A cysteine sits in the middle of a largely helical patch on the target, a carrier domain-containing protein from a Lachnospiraceae bacterium.

Target sequence: MGEYNNMAQYTRDEIKEKTLKIIHNCVPELDGVEITESSVVNTDMGMDSMNFILVICKIEAEFDIKIPNRQWNRLRTFGQLVDAIEKYSKK

Starting nanobody (VHH): QVQLVESGGGLVQAGGSLRLSCAASGYISRIMVIGWFRQAPGKEREGVAAMLINGDITLYADSVKGRFTISRDKGKNTVYLQMDSLKPEDTATYYCAAIVRLGPAGSSDHWGQGTQVTVSS

Predicted complex (target, then binder):
């Protein structure tokens, strides 16, 4: 029995754009800072653990997804965060 | 809508303790995370402690680790910040804040009115 729904709604570029808007809202100090997929969350993006939790919660709400809590510690770069959003958006 | 009301602030000598309370009411079933922020005069607001509403994850600012403890009263929808070994640099207005899930997508931030904590040497 196959899946009845296809929930893939966003390209990777669209996910990056929406996610960056959330990050800039939570960490306004990043305006004008170049963020690439290799940017490290807590150093290159200046995101402390508190801001990271807030960003993840807003991402879950924005994309209507659940990223398992045990996975959160593995999301160390912007690219890894986007990878997780892609993965959990494909139901 | 969610309402957050802080209490428990006050004046205390260095080395002392205070317990802040944040009572949540309204559409509280949609709260995803709740926590404490603080702001001293002339400084930017900073996160102090937060927890997922289910309690699985708690986080603390490095400056308060080992001294502050966030906790939740299961029956009353109240979140506490136990502040021990207080230092003058902990002096600030402390705010309770929550992220609340909206409909199928989106979230909103909710803030309490703030409660003053003053630590004298």
């Amino acid at each position: 029995m196959g899946e009845y729904n296809n929930m893939a709604q966003y390209t990777r570029d669209e996910i990056k754009e929406k996610t960056l808007k959330i990050i800039h809202n939570c960490v306004p100090e990043l305006d004008g800072v170049e963020i690439t997929e290799s940017s490290v969350v807590n150093t290159d993006m200046g995101m402390d653990s508190m801001n990271f939790i807030l960003v993840i919660c807003k991402i879950e709400a924005e994309f209507d997804i659940k990223i398992p809590n045990r996975q959160w510690n593995r999301l160390r770069t912007f690219g890894q965060l986007v990878d997780a959003i892609e993965k959990y958006s494909k139901k | 809508q969610v309402q957050l009301v802080e209490s428990g602030g006050g004046l205390v000598q260095a080395g002392g303790s205070l317990r802040l309370s944040c009572a949540a009411s309204g559409y509280i079933s949609r709260i995803m995370v709740i926590g404490w922020f603080r702001q001293a005069p002339g400084k930017e607001r900073e996160g102090v402690a937060a927890m997922l509403i289910n309690g699985d994850i708690t986080l603390y600012a490095d400056s308060v680790k080992g001294r502050f403890t966030i906790s939740r009263d299961k029956g009353k929808n109240t979140v506490y910040l136990q502040m021990d070994s207080l230092k003058p640099e902990d002096t600030a207005t402390y705010y309770c804040a929550a992220i609340v899930r909206l409909g199928p997508a989106g979230s909103s931030d909710h803030w309490g009115q703030g409660t003053q904590v003053t630590v004298s040497s």

All structures and outcomes here are model predictions, not experimental findings. Numbering is sequential along each chain and follows no antibody scheme.

Initially, binder Met32, Val33 and Leu52 surround that cysteine, target Cys57, while CDR3 reaches target Leu54, Lys58, Ala61 and Asp64. Each mutant is made from and compared with the reference, the best design so far.

## Mutant 1: I53G

I53G leaves the predicted likelihood of binding about the same. Neither isoleucine nor glycine at this CDR2 position keeps hold of the target, so the side chain appears dispensable. The starting design remains the reference.

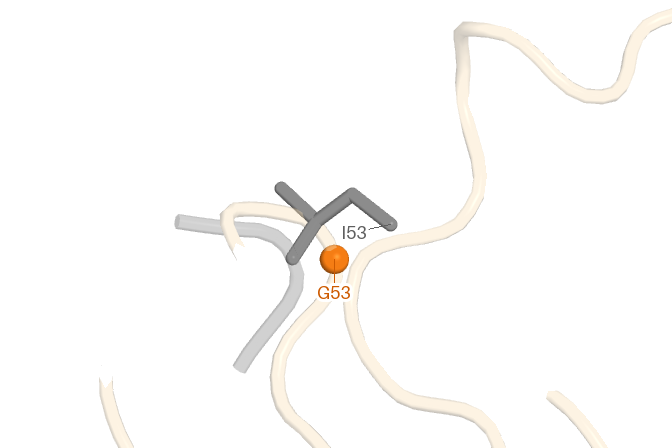
I53G, with no target residue close enough to draw; close-ups show old side chains in gray, new ones in orange and target residues in blue. The close-ups each come from a single predicted structure, whose polar contacts are dashed; the text goes by what most predictions agree on, which may be fewer bonds.

## Mutant 2: G106P

With G106P, the nanobody is less likely to bind, by the model. In CDR3, Gly106 forms a backbone-to-backbone hydrogen bond with target Ala61, whereas the mutant cannot be placed reliably. Proline restricts the backbone and lacks an amide hydrogen, either of which could disturb this approach.

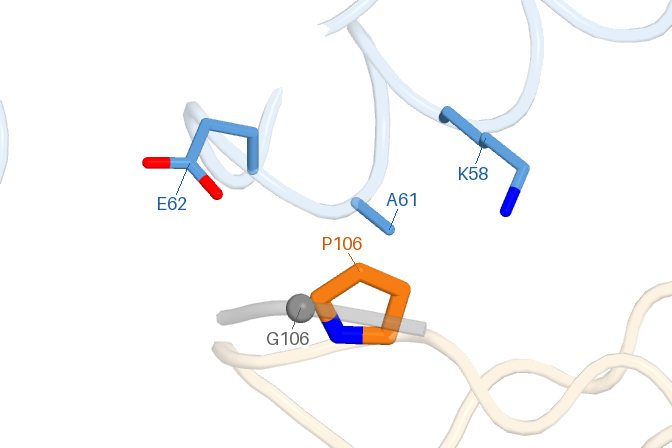
G106P beside target Lys58, Ala61 and Glu62.

## Mutant 3: G106A

G106A also makes binding less likely in the model. An uncertain pose replaces the one bonded to target Ala61. Since even a methyl group is unfavorable, the loop may need glycine's small size or backbone freedom.

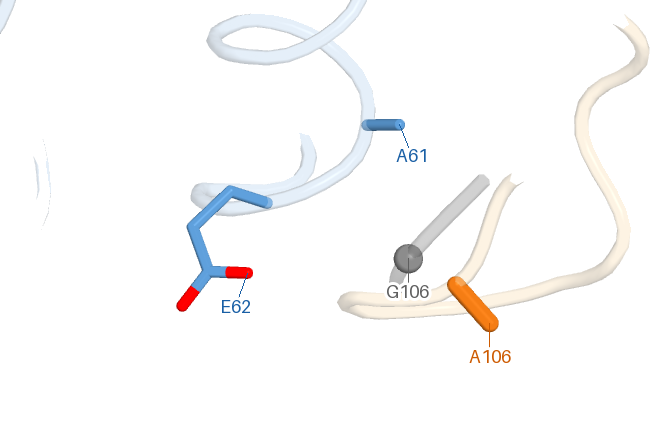
G106A beside target Ala61 and Glu62.

## Mutant 4: S107G

The model rates S107G less likely to bind. Binder Ser107 only grazes target Lys58 and Ala61, yet the mutant has no dependable pose. Such light contacts do not explain the drop, although a second consecutive glycine might loosen CDR3.

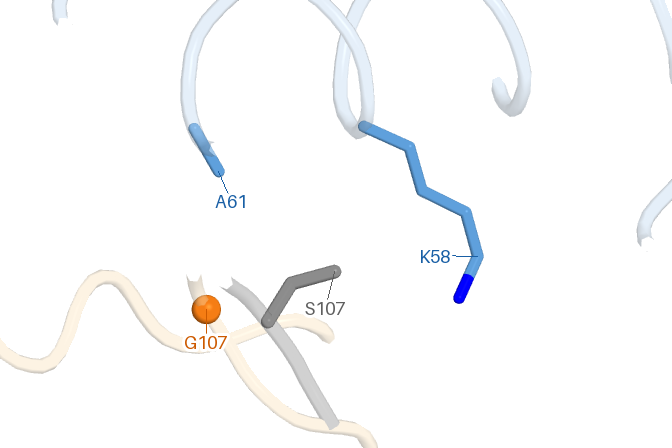
S107G near target Lys58 and Ala61.

## Mutant 5: P104R

P104R is about as likely to bind as the reference, by the model, and is not kept. Binder Pro104 brushes target Ala61 and Asp64. Arginine adds a glancing touch on target Met7 but forms no salt bridge.

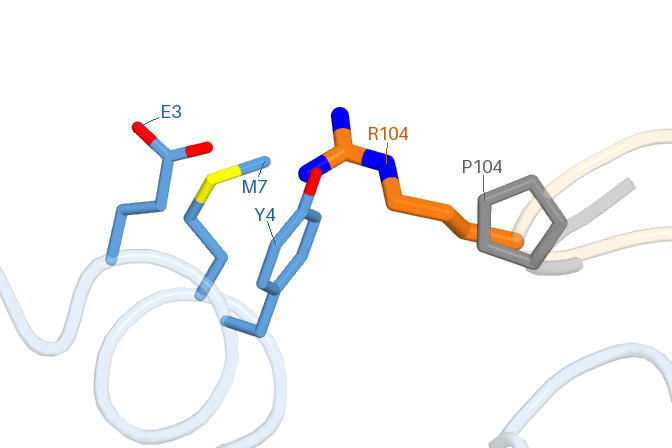
P104R with target Glu3, Tyr4 and Met7.

## Mutant 6: A50I, N54D

Together, A50I and N54D make the design far more likely to bind, by the model, and both carry forward. In CDR2, Ala50 rests on target Met50, while Ile50 also reaches target Leu54, plausibly filling hydrophobic space. Binder Asp54 just reaches target Lys66, where asparagine had no lasting contact.

Elsewhere, binder Met32 gains target Glu60, binder Glu44 gains target Pro28, and binder Ile99 moves from target Leu54 to Cys57. Binder Ile57 eases off target Asn69, and the Gly106 hydrogen bond is lost. Neither edit is tested alone, so the credit belongs to the pair.

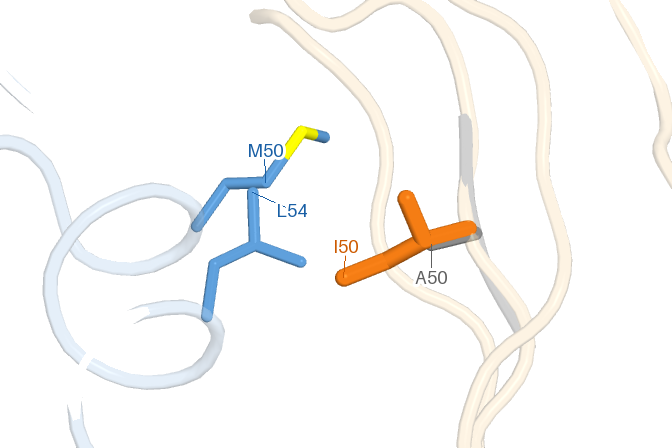
A50I against target Met50 and Leu54, with the old binder laid onto the new pose.

## Mutant 7: A105Y

A105Y is predicted to be more likely to bind and becomes the reference. Binder Ala105 has no steady partner, but tyrosine lies against target Met7, Phe63 and Asp64, probably helping by covering more surface. Binder Gly106 and Arg101 engage target Ala61, binder Ile99 returns from target Cys57 to Leu54, and the contacts with target Glu60 and Pro28 lapse.

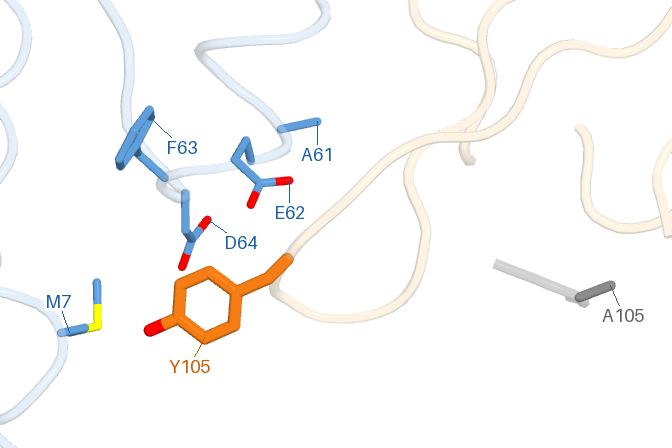
A105Y among target Met7, Phe63 and Asp64, with the old binder overlaid on the new pose.

## Mutant 8: L52K, P104T, G106S

Combining L52K, P104T and G106S makes predicted binding far less likely. The model cannot settle on a complex. Binder Leu52 had nestled against target Ile53, Cys57 and Trp72, a nonpolar setting that seems ill suited to lysine. Pro104 is peripheral, but losing Gly106 is already unfavorable alone, so the blame cannot be apportioned.

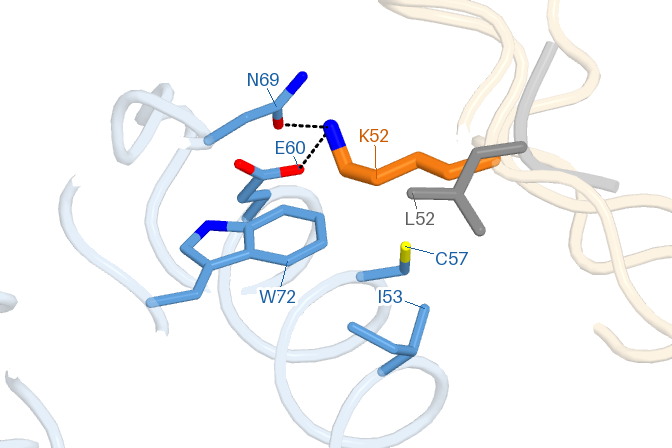
L52K facing target Ile53, Cys57 and Trp72.

## Mutant 9: I50A, I57M, Y105G

By the model, the I50A, I57M and Y105G mutant is far less likely to bind. Binder Ala50 loses target Leu54 and only skims Met50, while binder Met57 gives up a faint touch on target Asn69. Binder Gly105 trades the tyrosine's packing for a backbone hydrogen bond to target Ala61. That bond and a new contact between binder Leu59 and target Met50 apparently cannot replace the lost bulk.

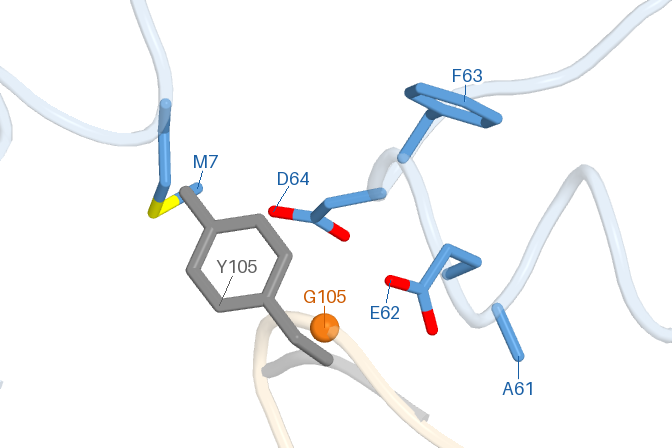
Y105G near target Met7, Ala61, Phe63 and Asp64.

## Mutant 10: M32Y, I99L, R101L

M32Y, I99L and R101L yield a design the model finds less likely to bind. In CDR1, Tyr32 keeps target Cys57, leaves Ala61 and hydrogen-bonds to Glu60 and Lys66. Binder Leu99 shifts from target Leu54 to Cys57, and binder Leu101 loses arginine's salt bridge to target Asp64. The losses may outweigh the new hydrogen bonds.

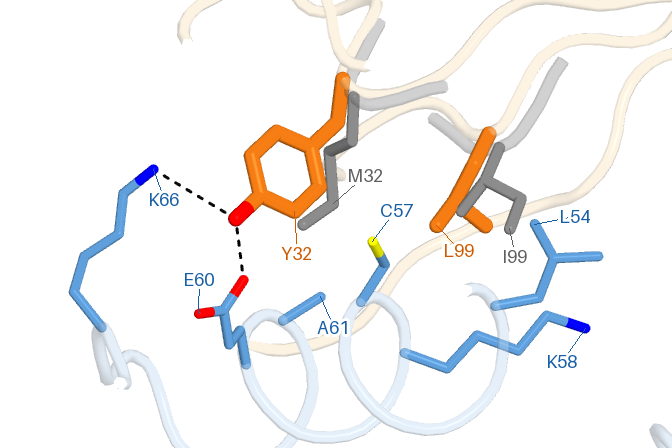
M32Y and I99L with target Leu54, Cys57, Glu60 and Lys66.

## Mutant 11: D54Y, Y105I, G106L

Binding is far less likely, by the model, with D54Y, Y105I and G106L. No credible pose emerges. The edits replace binder Asp54, by now salt-bridged to target Lys66, along with the ring against target Phe63 and the glycine bonded to target Ala61. Any of these could contribute.

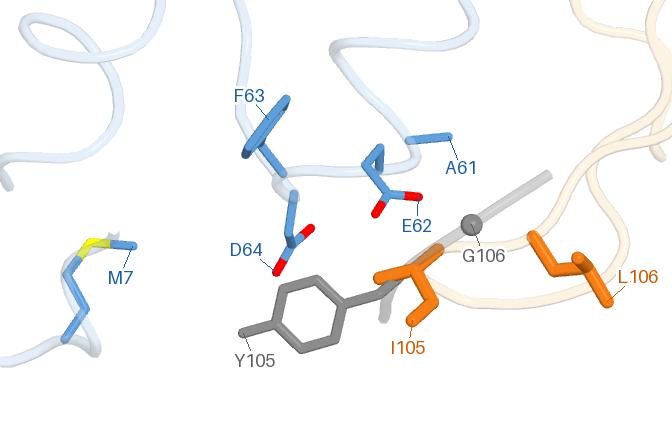
Y105I and G106L beside target Met7, Ala61 and Phe63.

## Mutant 12: R101H, Y105K, S107Y

R101H, Y105K and S107Y leave the modelled likelihood of binding essentially unchanged, and the reference stands. Binder His101 keeps target Ala61 without the salt bridge, binder Lys105 keeps target Phe63 and Asp64 but not Met7, and binder Ile99 leaves target Leu54. Binder Tyr107 may compensate by spreading over target Ile22, Lys58, Ala61 and Glu62.

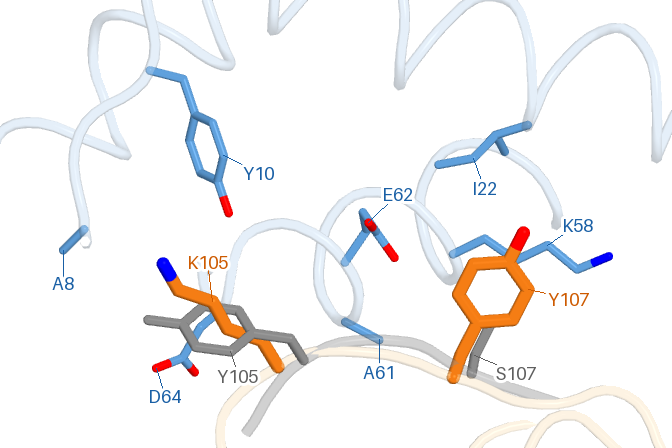
Y105K and S107Y with target Ile22, Lys58, Glu62 and Asp64.

## Mutant 13: I50T, R101Q, S107M

The model judges I50T with R101Q and S107M far less likely to bind. Its placement is unreliable, so any explanation is tentative. Threonine offers target Met50 and Leu54 a smaller, more polar partner, glutamine cannot form a salt bridge with target Asp64, and methionine adds bulk where serine hardly met the target.

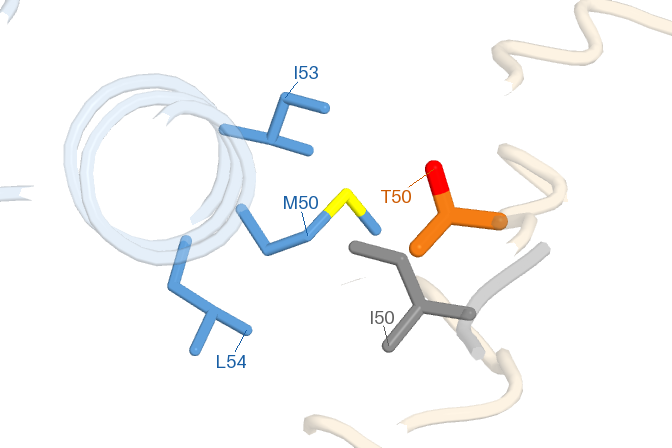
I50T opposite target Met50, Ile53 and Leu54.

## Mutant 14: M32I, P104H

After M32I and P104H, predicted binding is about as likely as before, and neither edit is retained. Binder Ile32 holds target Cys57 but releases Ala61, binder His104 stays as peripheral as proline, and binder Ile99 slips off target Leu54. These lost contacts seem expendable here.

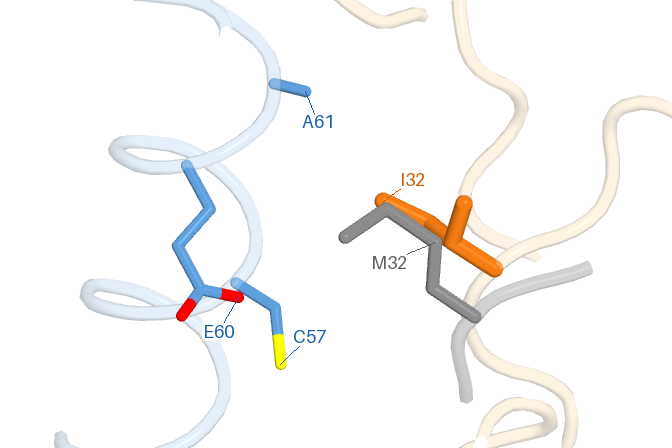
M32I beside target Cys57, Glu60 and Ala61.

## Mutant 15: S29D, D56S, I57L

S29D, D56S and I57L make the nanobody more likely to bind, by the model, and all enter the reference. Binder Ser56 hydrogen-bonds to target Asn69, where aspartate had no stable partner. Binder Leu57 exchanges a light touch on that asparagine for packing against target Ile53. Binder Ile50 also gains target Ile53 as binder Leu52 leaves it, and the salt bridge to target Lys66 disappears. Binder position 29 stays unengaged, so the CDR2 edits are the likelier cause, though none is isolated.

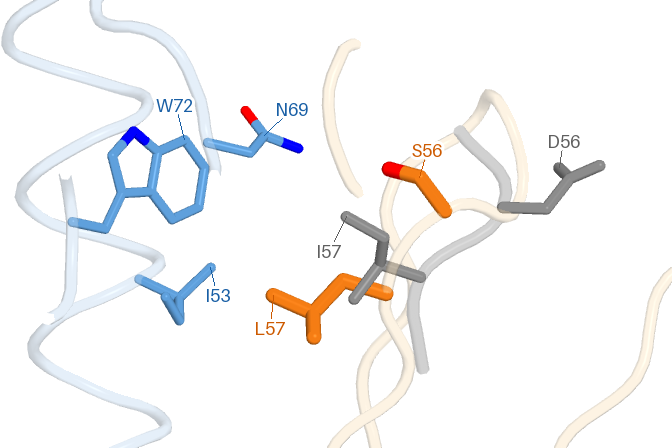
I57L and D56S with target Ile53, Asn69 and Trp72.

## Mutant 16: S56I, L59I, R101F

With S56I, L59I and R101F, the model considers binding far less likely. Binder Ile56 lacks serine's hydroxyl and loses the hydrogen bond to target Asn69. Binder Ile59 swaps target Ile53 for Met50, and binder Val33 loses target Leu54. Binder Phe101 still meets target Ala61, which tentatively points to CDR2 as the source of the drop.

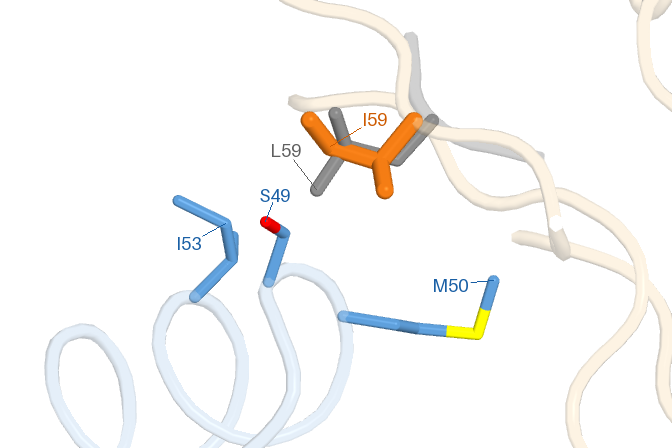
L59I near target Ser49, Met50 and Ile53.

## Mutant 17: S56H, I99D

A design carrying S56H and I99D is far less likely to bind, by the model. It has no trustworthy pose. Histidine replaces the serine bonded to target Asn69, while aspartate puts a charge where isoleucine lay against target Leu54 and Lys58. Burying that charge may cost more than the nearby lysine repays.

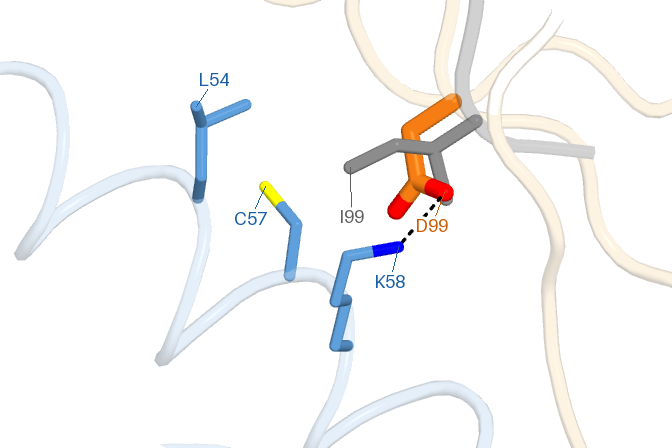
I99D facing target Leu54, Cys57 and Lys58.

## Mutant 18: P104N, S107A, D109M

P104N, S107A and D109M leave binding far less likely in the prediction. Binder Met109 reaches target Met50 but forfeits aspartate's salt bridge to target Lys58, a plausible cost. Binder Asn104 disengages, and Ala107 makes only faint contacts. Binder Ile50, Leu59 and Tyr105 lose target Leu54, Ser49 and Phe63 respectively, suggesting a wider shift.

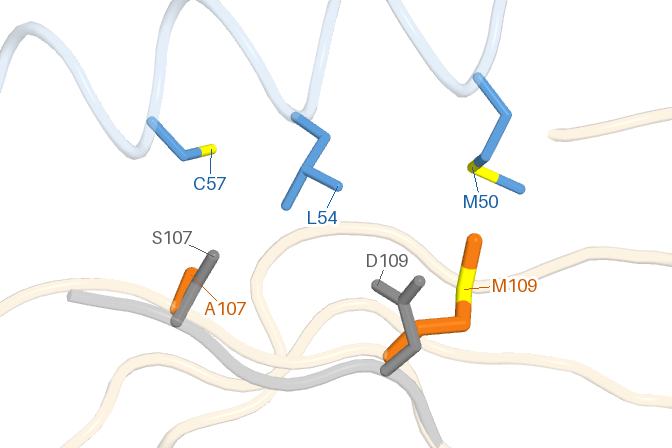
S107A and D109M with target Met50, Leu54 and Cys57, with the old binder laid onto the new pose.

## What the target asks of a binder

Mutant 15 is the best overall, carrying S29D, A50I, N54D, D56S, I57L and A105Y. By the model, it is far more likely to bind than the start, with moderate confidence in its interface.

Final sequence: QVQLVESGGGLVQAGGSLRLSCAASGYIDRIMVIGWFRQAPGKEREGVAIMLIDGSLTLYADSVKGRFTISRDKGKNTVYLQMDSLKPEDTATYYCAAIVRLGPYGSSDHWGQGTQVTVSS

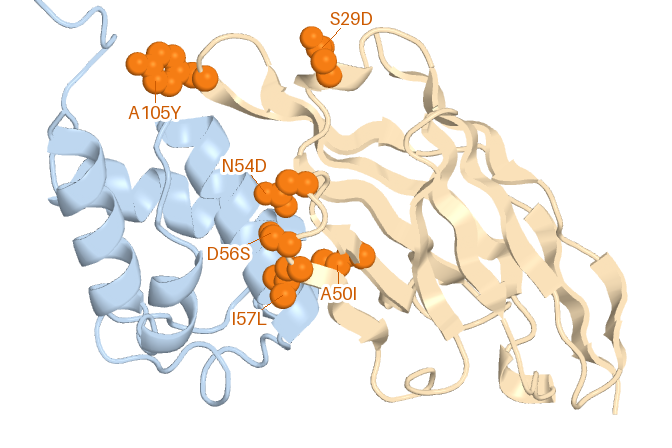
The final complex, with the target in pale blue, the binder in pale orange and side chains that differ from the start as orange spheres.

The predictions favor hydrophobic cover over target Met50, Ile53, Leu54, Cys57 and Trp72, supplied by binder Met32, Val33, Phe37, Ile50, Leu52, Leu57, Leu59 and Ile99. In CDR3, single edits support glycine at 106, against target Ala61, and tyrosine over alanine at 105, against target Phe63 and Asp64. Combined edits suggest, less firmly, a small hydrogen-bonding residue at binder position 56 for target Asn69 and an acid at 109 for target Lys58.

Binder positions 53 and 104 appear more tolerant, and the salt bridges to target Asp64 and Lys66 are absent from the best design. The predictions argue against replacing binder Gly106 or putting glycine at 107 and, from combined edits only, against shrinking binder Ile50 or introducing charge at binder positions 52 and 99.